Interviewer: The target is a DUF218 domain-containing protein from the Parcubacteria group: MTLAERIARIYAGKWSTASEKFPLPYHTLEGHNVSVMLDVIMKVTHGATRNRLANGSVATMKCVANLQESYPNAKLFFSTYSRNPEGANEKNWVEKMLPSATHVGSIPTTSAEAKALRAFYDEIDWYPWTMLIVTDEFNSRRTRDIYRLYFPETNIFILAIPIAKTHDPESPILNFRNMNRAILWETLIPLIPFWVLTHSGDLGKRILEWLSYRVAQASAS

The starting nanobody, numbered sequentially, is: QVQLQESGGGLVQAGGSLRLSCKASGIISLIARTTWYRQAPGKERELVALIRKSGSSRTVDSVKGRFTISRDNVQNTVYLEMNNLKPEDTAVYYCNAVVKGWSDDYWGQGTQVTVSS

Computed backbone of the complex, before any changes:
Amino acid sequence: MTLAERIARIYAGKWSTASEKFPLPYHTLEGHNVSVMLDVIMKVTHGATRNRLANGSVATMKCVANLQESYPNAKLFFSTYSRNPEGANEKNWVEKMLPSATHVGSIPTTSAEAKALRAFYDEIDWYPWTMLIVTDEFNSRRTRDIYRLYFPETNIFILAIPIAKTHDPESPILNFRNMNRAILWETLIPLIPFWVLTHSGDLGKRILEWLSYRVAQASAS
Amino acid sequence: QVQLQESGGGLVQAGGSLRLSCKASGIISLIARTTWYRQAPGKERELVALIRKSGSSRTVDSVKGRFTISRDNVQNTVYLEMNNLKPEDTAVYYCNAVVKGWSDDYWGQGTQVTVSS
């Protein structure tokens, strides 16, 4: 493990959602002890390359497949990355491996993802009581805070896959190509402005959505 | 902005009953959901039951039929009625509230429930 990877795990550990960890011990998900009913399992995209799922997308997909064995009645949802390279077929590749999963949108950011999933619930007029978000250690705190903003009536759990499983030099997502960039991003996110946005009700949501749109537009070039 | 106070814990014989209370104060109109968790010694905190502002509620399967969550909007209190208690229900019980537009949780101090055999 490189120095950068050790630093990343330290910073991810500080912002990891240990208090929002899935309440069952991870190994009991394999063992038959199910003390929580899950209505939804949401697989967060980690993108795709031209010819394969990115490593984070494979790891989250495998994690969700195992969870489905323990929670067969949970509805499965997934997102795809809107900025995959030309030739990528992330949606069909995920559907082939998870045929029961429902695609909720092609999205550029976590806030766009949460908004897309909320819009889907609104369209079908059905809302979960409990939702497990399968993501990665670097994004676990941000994902939890954003999802809490969009789903205040739903109990949100986070299951974060290890940083080592998300690294992919061909990733369409810059934070997963370079561990030092992921550390820089997660340590330099302005704590006060981000905290303000996730604690300002509908105004904070609109500003996050506007920023997500601006980031997507800028990186389209 | 929201304060939560649990009460009603104690020592009870197996098969007995307790009612836990979670009284909310502060800006309670923004509470979207109140949740009971419990934590047994050496174990992770686990979900027990939850109730929305609307009064809709749900309990986990392990306590279904034995525990009931309810709310009193006049007293601004959420209750956890626990019947047919078993030694494995021994834990510190915490109430938790989520406020619309606020990503952090509010937690009570916890109340101990001990079920003797």

Designer: All structures and outcomes here are computed predictions, with no binding measurements behind them.

Interviewer: What does Arg58Met+Gly101Tyr+Asp104Glu do to the binder?

Designer: Arg58, in CDR2, forms a salt bridge with target Asp39. In CDR3, Gly101 hydrogen-bonds to the backbone of target Ser200 and Gly201, while Asp104 engages target Arg144, Trp195 and His199. Predicted affinity is much lower, and no reliable pose emerges. Losing the Asp39 bridge or crowding the glycine's backbone contacts could each contribute.

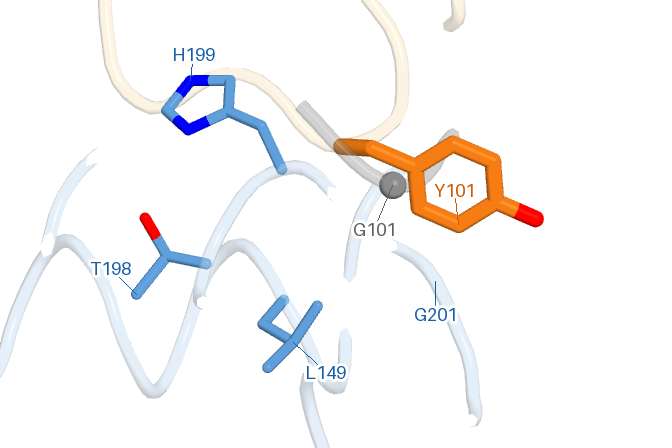
Gly101Tyr near target Leu149, Thr198, His199 and Gly201, with the old side chain gray, the new one orange and target residues blue. Dashes in these pictures mark polar contacts in a single prediction; some don't hold up in repeat predictions, and the text doesn't count them.

Interviewer: What about Leu50Arg alone?

Designer: Leu50, in CDR2, rests against target Trp129 and Asn155. Predicted affinity falls sharply, with no dependable placement. A long, charged side chain probably fits poorly beside that tryptophan.

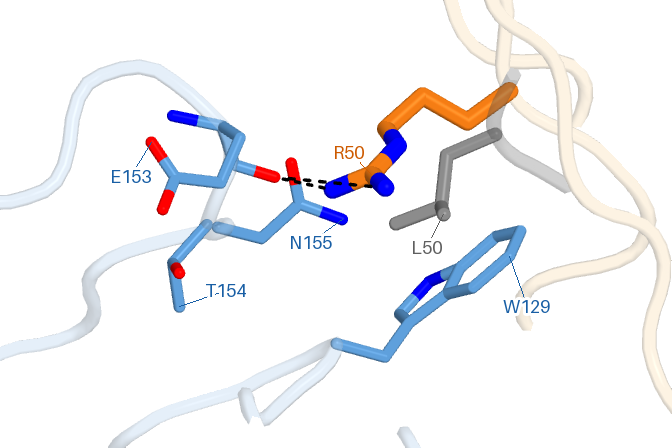
Leu50Arg near target Trp129 and Asn155.

Interviewer: And Arg33Lys+Arg52Asn+Arg58Phe?

Designer: Arg33, in CDR1, hydrogen-bonds to the backbone of target Pro152 and Thr154, and Arg52, in CDR2, to that of Pro128 and Glu153. Arg58 bridges to target Asp39. This variant has far lower predicted affinity and an uncertain pose. Arginine can donate several hydrogen bonds at once, which the replacements may fail to reproduce.

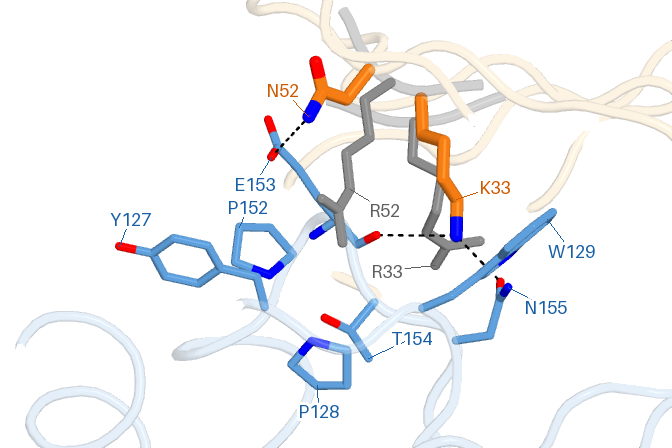
Arg33Lys+Arg52Asn near target Pro128, Trp129 and Pro152 through Asn155.

Interviewer: How does Ile28Thr+Lys100Tyr+Trp102Ser fare?

Designer: Ile28, in CDR1, has no consistent contact. In CDR3, Lys100 grazes target Pro152, and Trp102 lies against target Trp195 and His199. Predicted affinity is higher, making this the running best. Tyr100 packs against target Pro152 and Glu153 and hydrogen-bonds to the latter, Ser102 makes only faint contacts, and Thr28 stays clear. The tyrosine's ring and hydroxyl may outweigh the lost tryptophan packing and a few lost CDR3 hydrogen bonds, though no mutation is isolated.

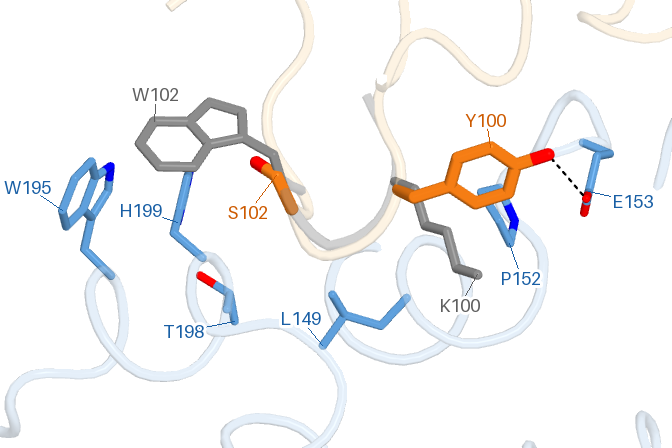
Trp102Ser+Lys100Tyr near target Pro152, Glu153, Trp195 and His199.

Interviewer: From there, Arg33Phe+Arg52Lys+Tyr100Ile?

Designer: All three original residues touch the target's loop around Glu153. Predicted affinity is much lower, and the binder finds no convincing position. Phenylalanine and isoleucine side chains cannot hydrogen-bond, which plausibly loosens the hold on that loop.

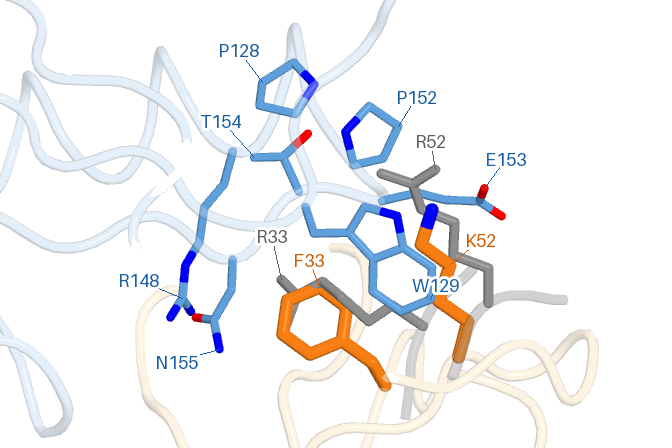
Arg33Phe+Arg52Lys near target Pro128 and Pro152 through Asn155.

Interviewer: What happens with Leu50Ile+Arg58Phe+Tyr100Arg?

Designer: Leu50 and Arg58 both cover target Met37 and Trp129, Arg58 pairs with Asp39, and Tyr100 holds Pro152 and Glu153. Predicted affinity is lower. Ile50 and Phe58 retain only the Trp129 packing, while Arg100 forms a salt bridge with target Glu153. That bridge apparently cannot repay the lost packing and Asp39 pairing.

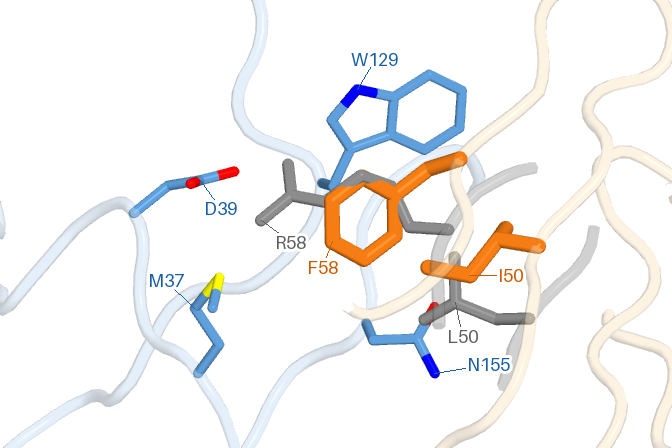
Arg58Phe+Leu50Ile near target Met37, Asp39, Trp129 and Asn155.

Interviewer: And Arg33Tyr by itself?

Designer: Arg33 lies along target Glu153 to Asn155 and bonds to the backbone there, although near the like charge of target Arg148. Predicted affinity drops steeply. Tyr33 still hydrogen-bonds to target Thr154 and Asn155, but the pose shifts, and the binder's Ala32, Leu50 and Tyr100 each lose a contact. The rigid ring seems to fit only by displacing its neighbours.

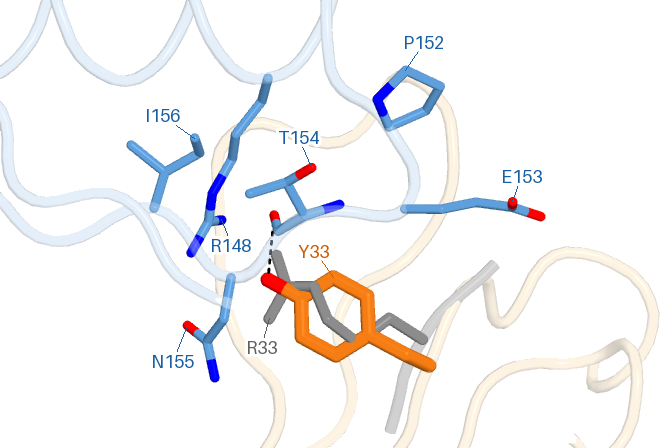
Arg33Tyr near target Arg148 and Pro152 through Ile156.

Interviewer: What of Ala32Leu+Arg58Lys+Gly101Arg?

Designer: Ala32, in CDR1, sits against target Pro152, Arg58 pairs with Asp39, and Gly101 now just brushes Leu149. The prediction gives much lower affinity and no trustworthy pose. Enlarging two small residues may crowd the interface, but the lysine could also matter.

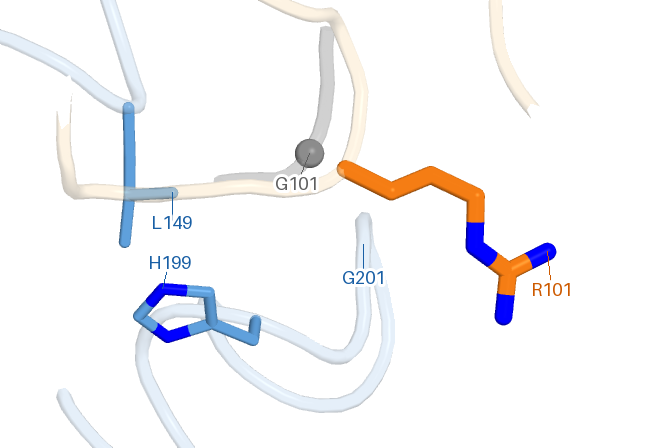
Gly101Arg near target Leu149, His199 and Gly201, with the variant laid onto the earlier design's pose.

Interviewer: How about Arg33Asp?

Designer: Arg33 bonds to the target's backbone close to positively charged Arg148. Predicted affinity is far lower, without a settled pose. Aspartate removes that repulsion, but it is short, cannot donate those hydrogen bonds and may repel target Glu153.

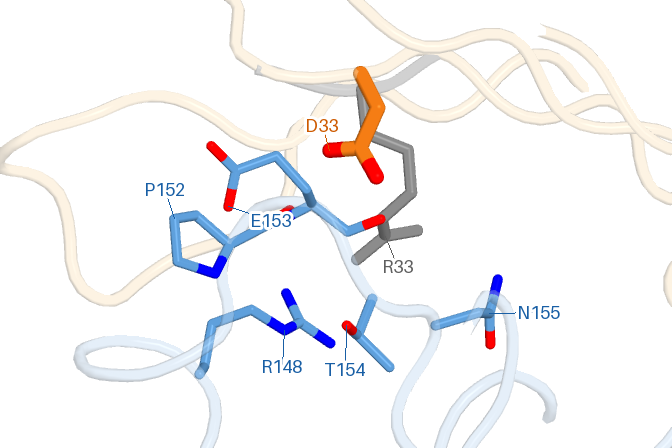
Arg33Asp near target Arg148 and Pro152 through Asn155, with the variant laid onto the earlier design's pose.

Interviewer: And Arg52Ile+Ser56Lys+Gly101Tyr?

Designer: Arg52 bonds to the backbone of target Pro128 and Glu153, Ser56 in CDR2 touches Trp129, and Gly101 skims Leu149. Predicted affinity is again much lower. The binder docks differently: Ile52 meets target Pro152 and Glu153, Lys56 has no stable partner, and Tyr101 makes only glancing contacts. Losing the arginine's bonds may help unseat it.

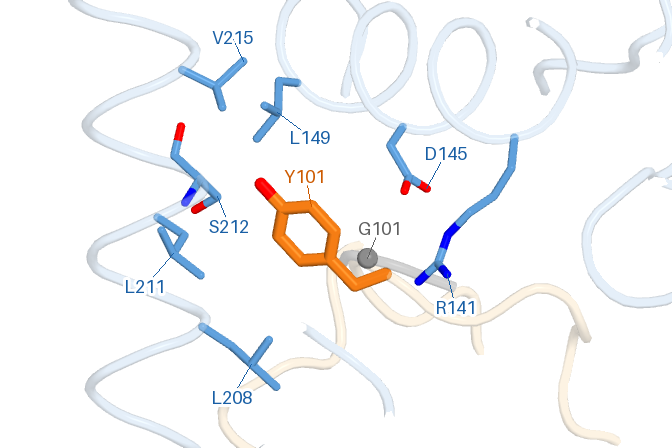
Gly101Tyr near target Asp145, Leu149, Leu208 and Leu211, with the earlier binder laid onto the variant's pose.

Interviewer: What does Thr35Ile+Ser56Val+Ser57Gly do?

Designer: Thr35, in CDR1, lightly touches target Asn155. Ser56 rests on target Trp129, which Ser57 grazes. A large fall in affinity is predicted, with no credible pose. Three hydroxyls disappear, but these modest contacts don't explain the size of the effect.

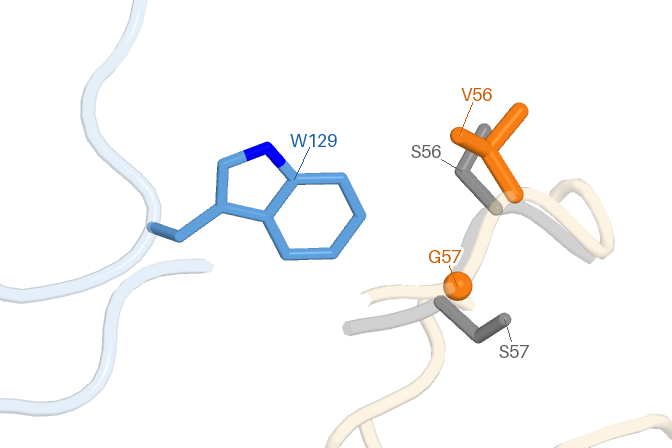
Ser56Val+Ser57Gly near target Trp129.

Interviewer: And Asp105Glu?

Designer: Asp105, in CDR3, bridges to target Arg144 and Arg148 and hydrogen-bonds to Ser19, but sits near negatively charged Glu20. Predicted affinity is higher, so this becomes the running best. Glu105 both packs against and pairs with target Arg148, dropping the other contacts. The binder's Thr35 gains a hydrogen bond to target Asn155, and its Arg33 no longer sits close to Arg148. The extra methylene probably allows a better fit with less repulsion.

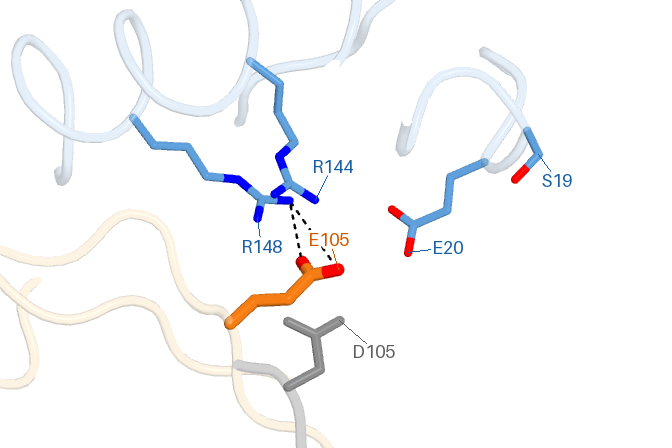
Asp105Glu near target Ser19, Glu20, Arg144 and Arg148.

Interviewer: What comes of Leu50Asn+Ser57Leu+Ser102Thr?

Designer: Leu50 contacts target Trp129 and Asn155, while Ser57 and Ser102 only skim Trp129 and Leu149, respectively. Predicted affinity is about the same, so the running best stays. Asn50 keeps target Trp129 and hydrogen-bonds to Asn155, Leu57 remains peripheral, and Thr102 meets His199. The binder's Arg33 and Arg58 each lose a contact, perhaps cancelling the gains.

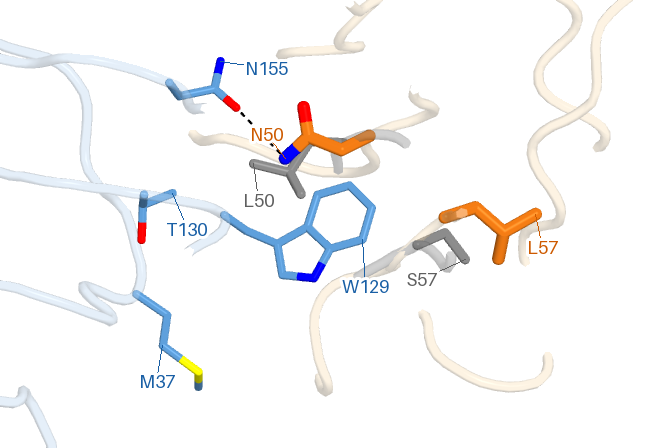
Leu50Asn+Ser57Leu near target Met37, Trp129, Thr130 and Asn155.

Interviewer: And Leu50Ile+Lys53Ser+Asn96Glu?

Designer: Leu50 touches target Trp129 and Asn155, whereas Lys53 in CDR2 and Asn96 in CDR3 have no lasting contacts. Predicted affinity comes out higher, and all three mutations enter the running best. Ile50 keeps only target Trp129, Ser53 stays clear, and Glu96 grazes target Asn155. The contacts don't explain the gain, and no single mutation can be credited.

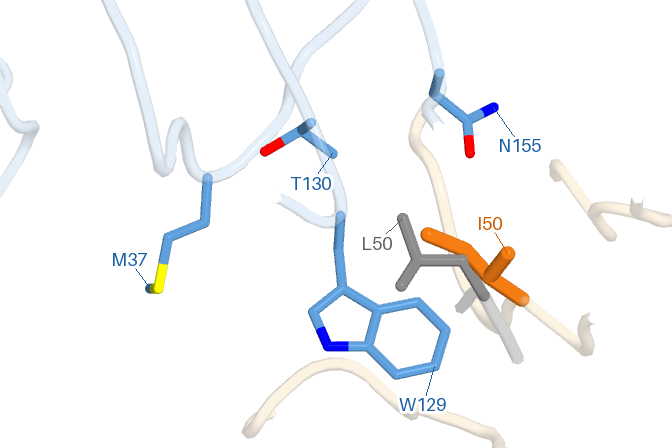
Leu50Ile near target Met37, Trp129, Thr130 and Asn155.

Interviewer: How does Arg33Asn+Ser57Trp+Ser102Thr compare?

Designer: Arg33 spans target Glu153 to Asn155, Ser57 brushes Trp129, and Ser102 now hydrogen-bonds to His199. Predicted affinity is much lower. The pose moves, Asn33 makes just a bond to target Pro152's backbone, and Trp57 and Thr102 hardly engage. Given the earlier mutations at position 33, losing arginine's reach is the likeliest cause.

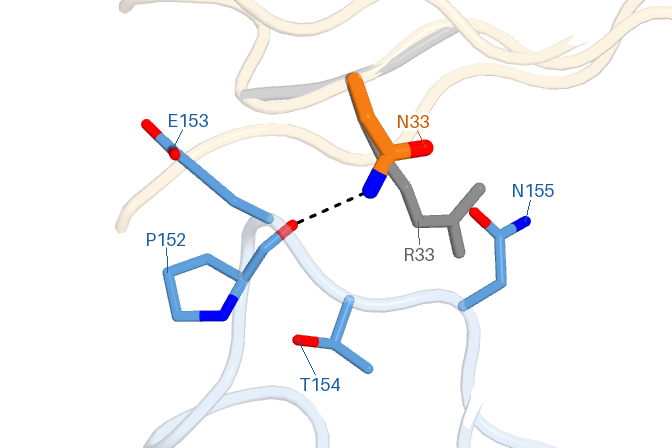
Arg33Asn near target Pro152 through Asn155, with the earlier binder laid onto the variant's pose.

Interviewer: What about Ile50Leu+Tyr100Lys+Ser102Phe?

Designer: Ile50 rests on target Trp129, Tyr100 holds Pro152 and Glu153, and Ser102 bonds to His199. The predicted affinity is lower. Leu50 retains target Trp129 and Phe102 leans on His199, but Lys100 scarcely reaches anything. This fits a useful role for the tyrosine, although Ser102's hydrogen bond disappears too.

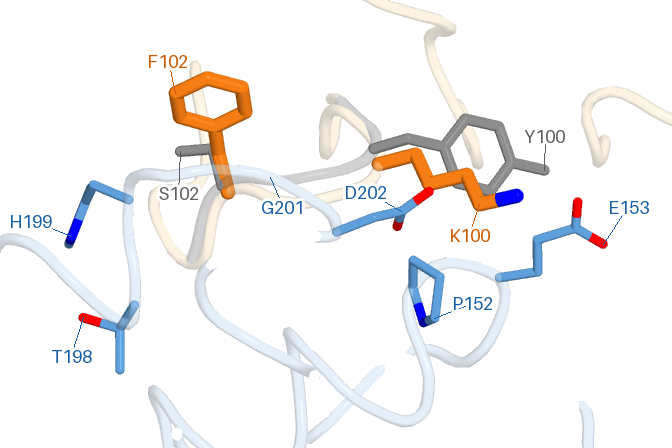
Ser102Phe+Tyr100Lys near target Pro152, Glu153, His199 and Asp202.

Interviewer: And Ser29Phe+Val98Ala+Val99Thr?

Designer: Ser29 in CDR1 and Val99 in CDR3 have no regular partners, and Val98 grazes target Pro152. Predicted affinity is essentially unchanged, and the mutations are not kept. Phe29 reaches target His199, while Ala98 and Thr99 skim Pro152. Extra packing at this edge seems to add little.

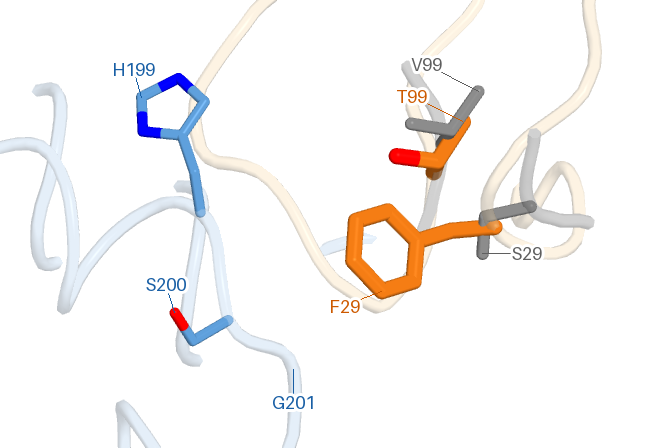
Ser29Phe+Val99Thr near target His199, Ser200 and Gly201.

Interviewer: What does Glu96Arg+Ser102His+Ser103Tyr do?

Designer: Glu96 brushes target Asn155 and Ser102 bonds to His199. Ser103, also in CDR3, nestles against target Asp145 and hydrogen-bonds to Arg148 and Thr198. Predicted affinity is far lower, with no reliable pose. Tyrosine may be too large for that niche, though the charge reversal and the histidine could contribute.

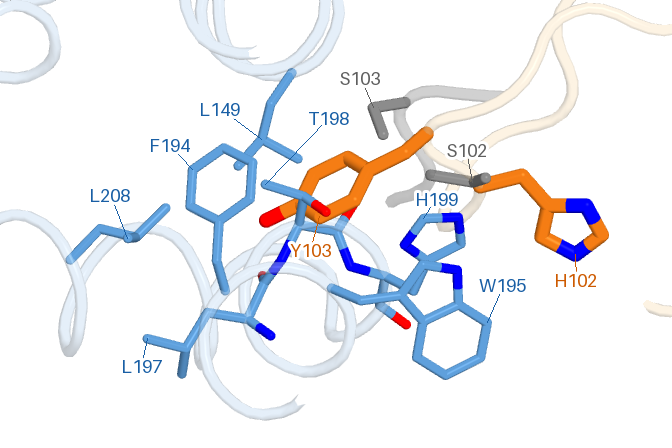
Ser103Tyr+Ser102His near target Leu149, Trp195, Thr198 and His199, with the variant laid onto the earlier design's pose.

Interviewer: Which design is best overall?

Designer: It carries Ile28Thr+Leu50Ile+Lys53Ser+Asn96Glu+Lys100Tyr+Trp102Ser+Asp105Glu, with a confidently modelled interface and much higher predicted affinity than the start. Its sequence is: QVQLQESGGGLVQAGGSLRLSCKASGITSLIARTTWYRQAPGKERELVAIIRSSGSSRTVDSVKGRFTISRDNVQNTVYLEMNNLKPEDTAVYYCEAVVYGSSDEYWGQGTQVTVSS

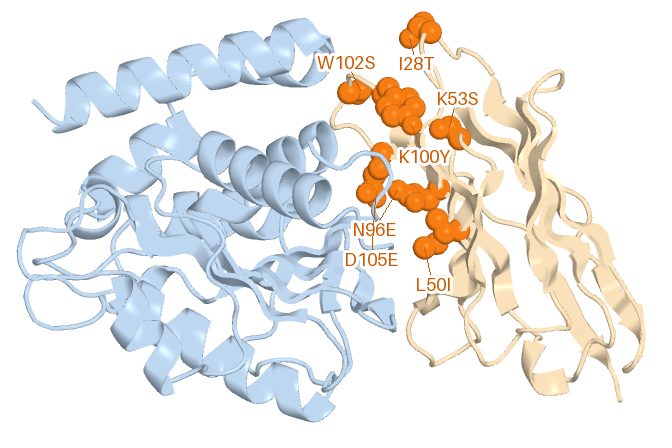
The whole final complex, with the target pale blue, the binder pale orange and side chains that differ from the start as orange spheres.

Interviewer: What does this target want from a binder?

Designer: The predictions favor Arg33 and Arg52 bonding to the target's backbone around Glu153, with Tyr100 packing alongside. They favor a medium, uncharged residue at binder position 50 against target Trp129, Arg58 paired with target Asp39, and glutamate at 105 against target Arg148. Small residues at binder positions 101 to 103 appear to suit the surface around target Thr198 and His199, while the framework's Arg45 and Leu47 make backbone bonds to the target strand at Ser35.

The clearest things to avoid are replacing Arg33 and putting arginine at 50. Replacing Arg52 or Arg58, or adding bulk at 101 or 103, also looks unfavorable, though that evidence comes only from combined mutations.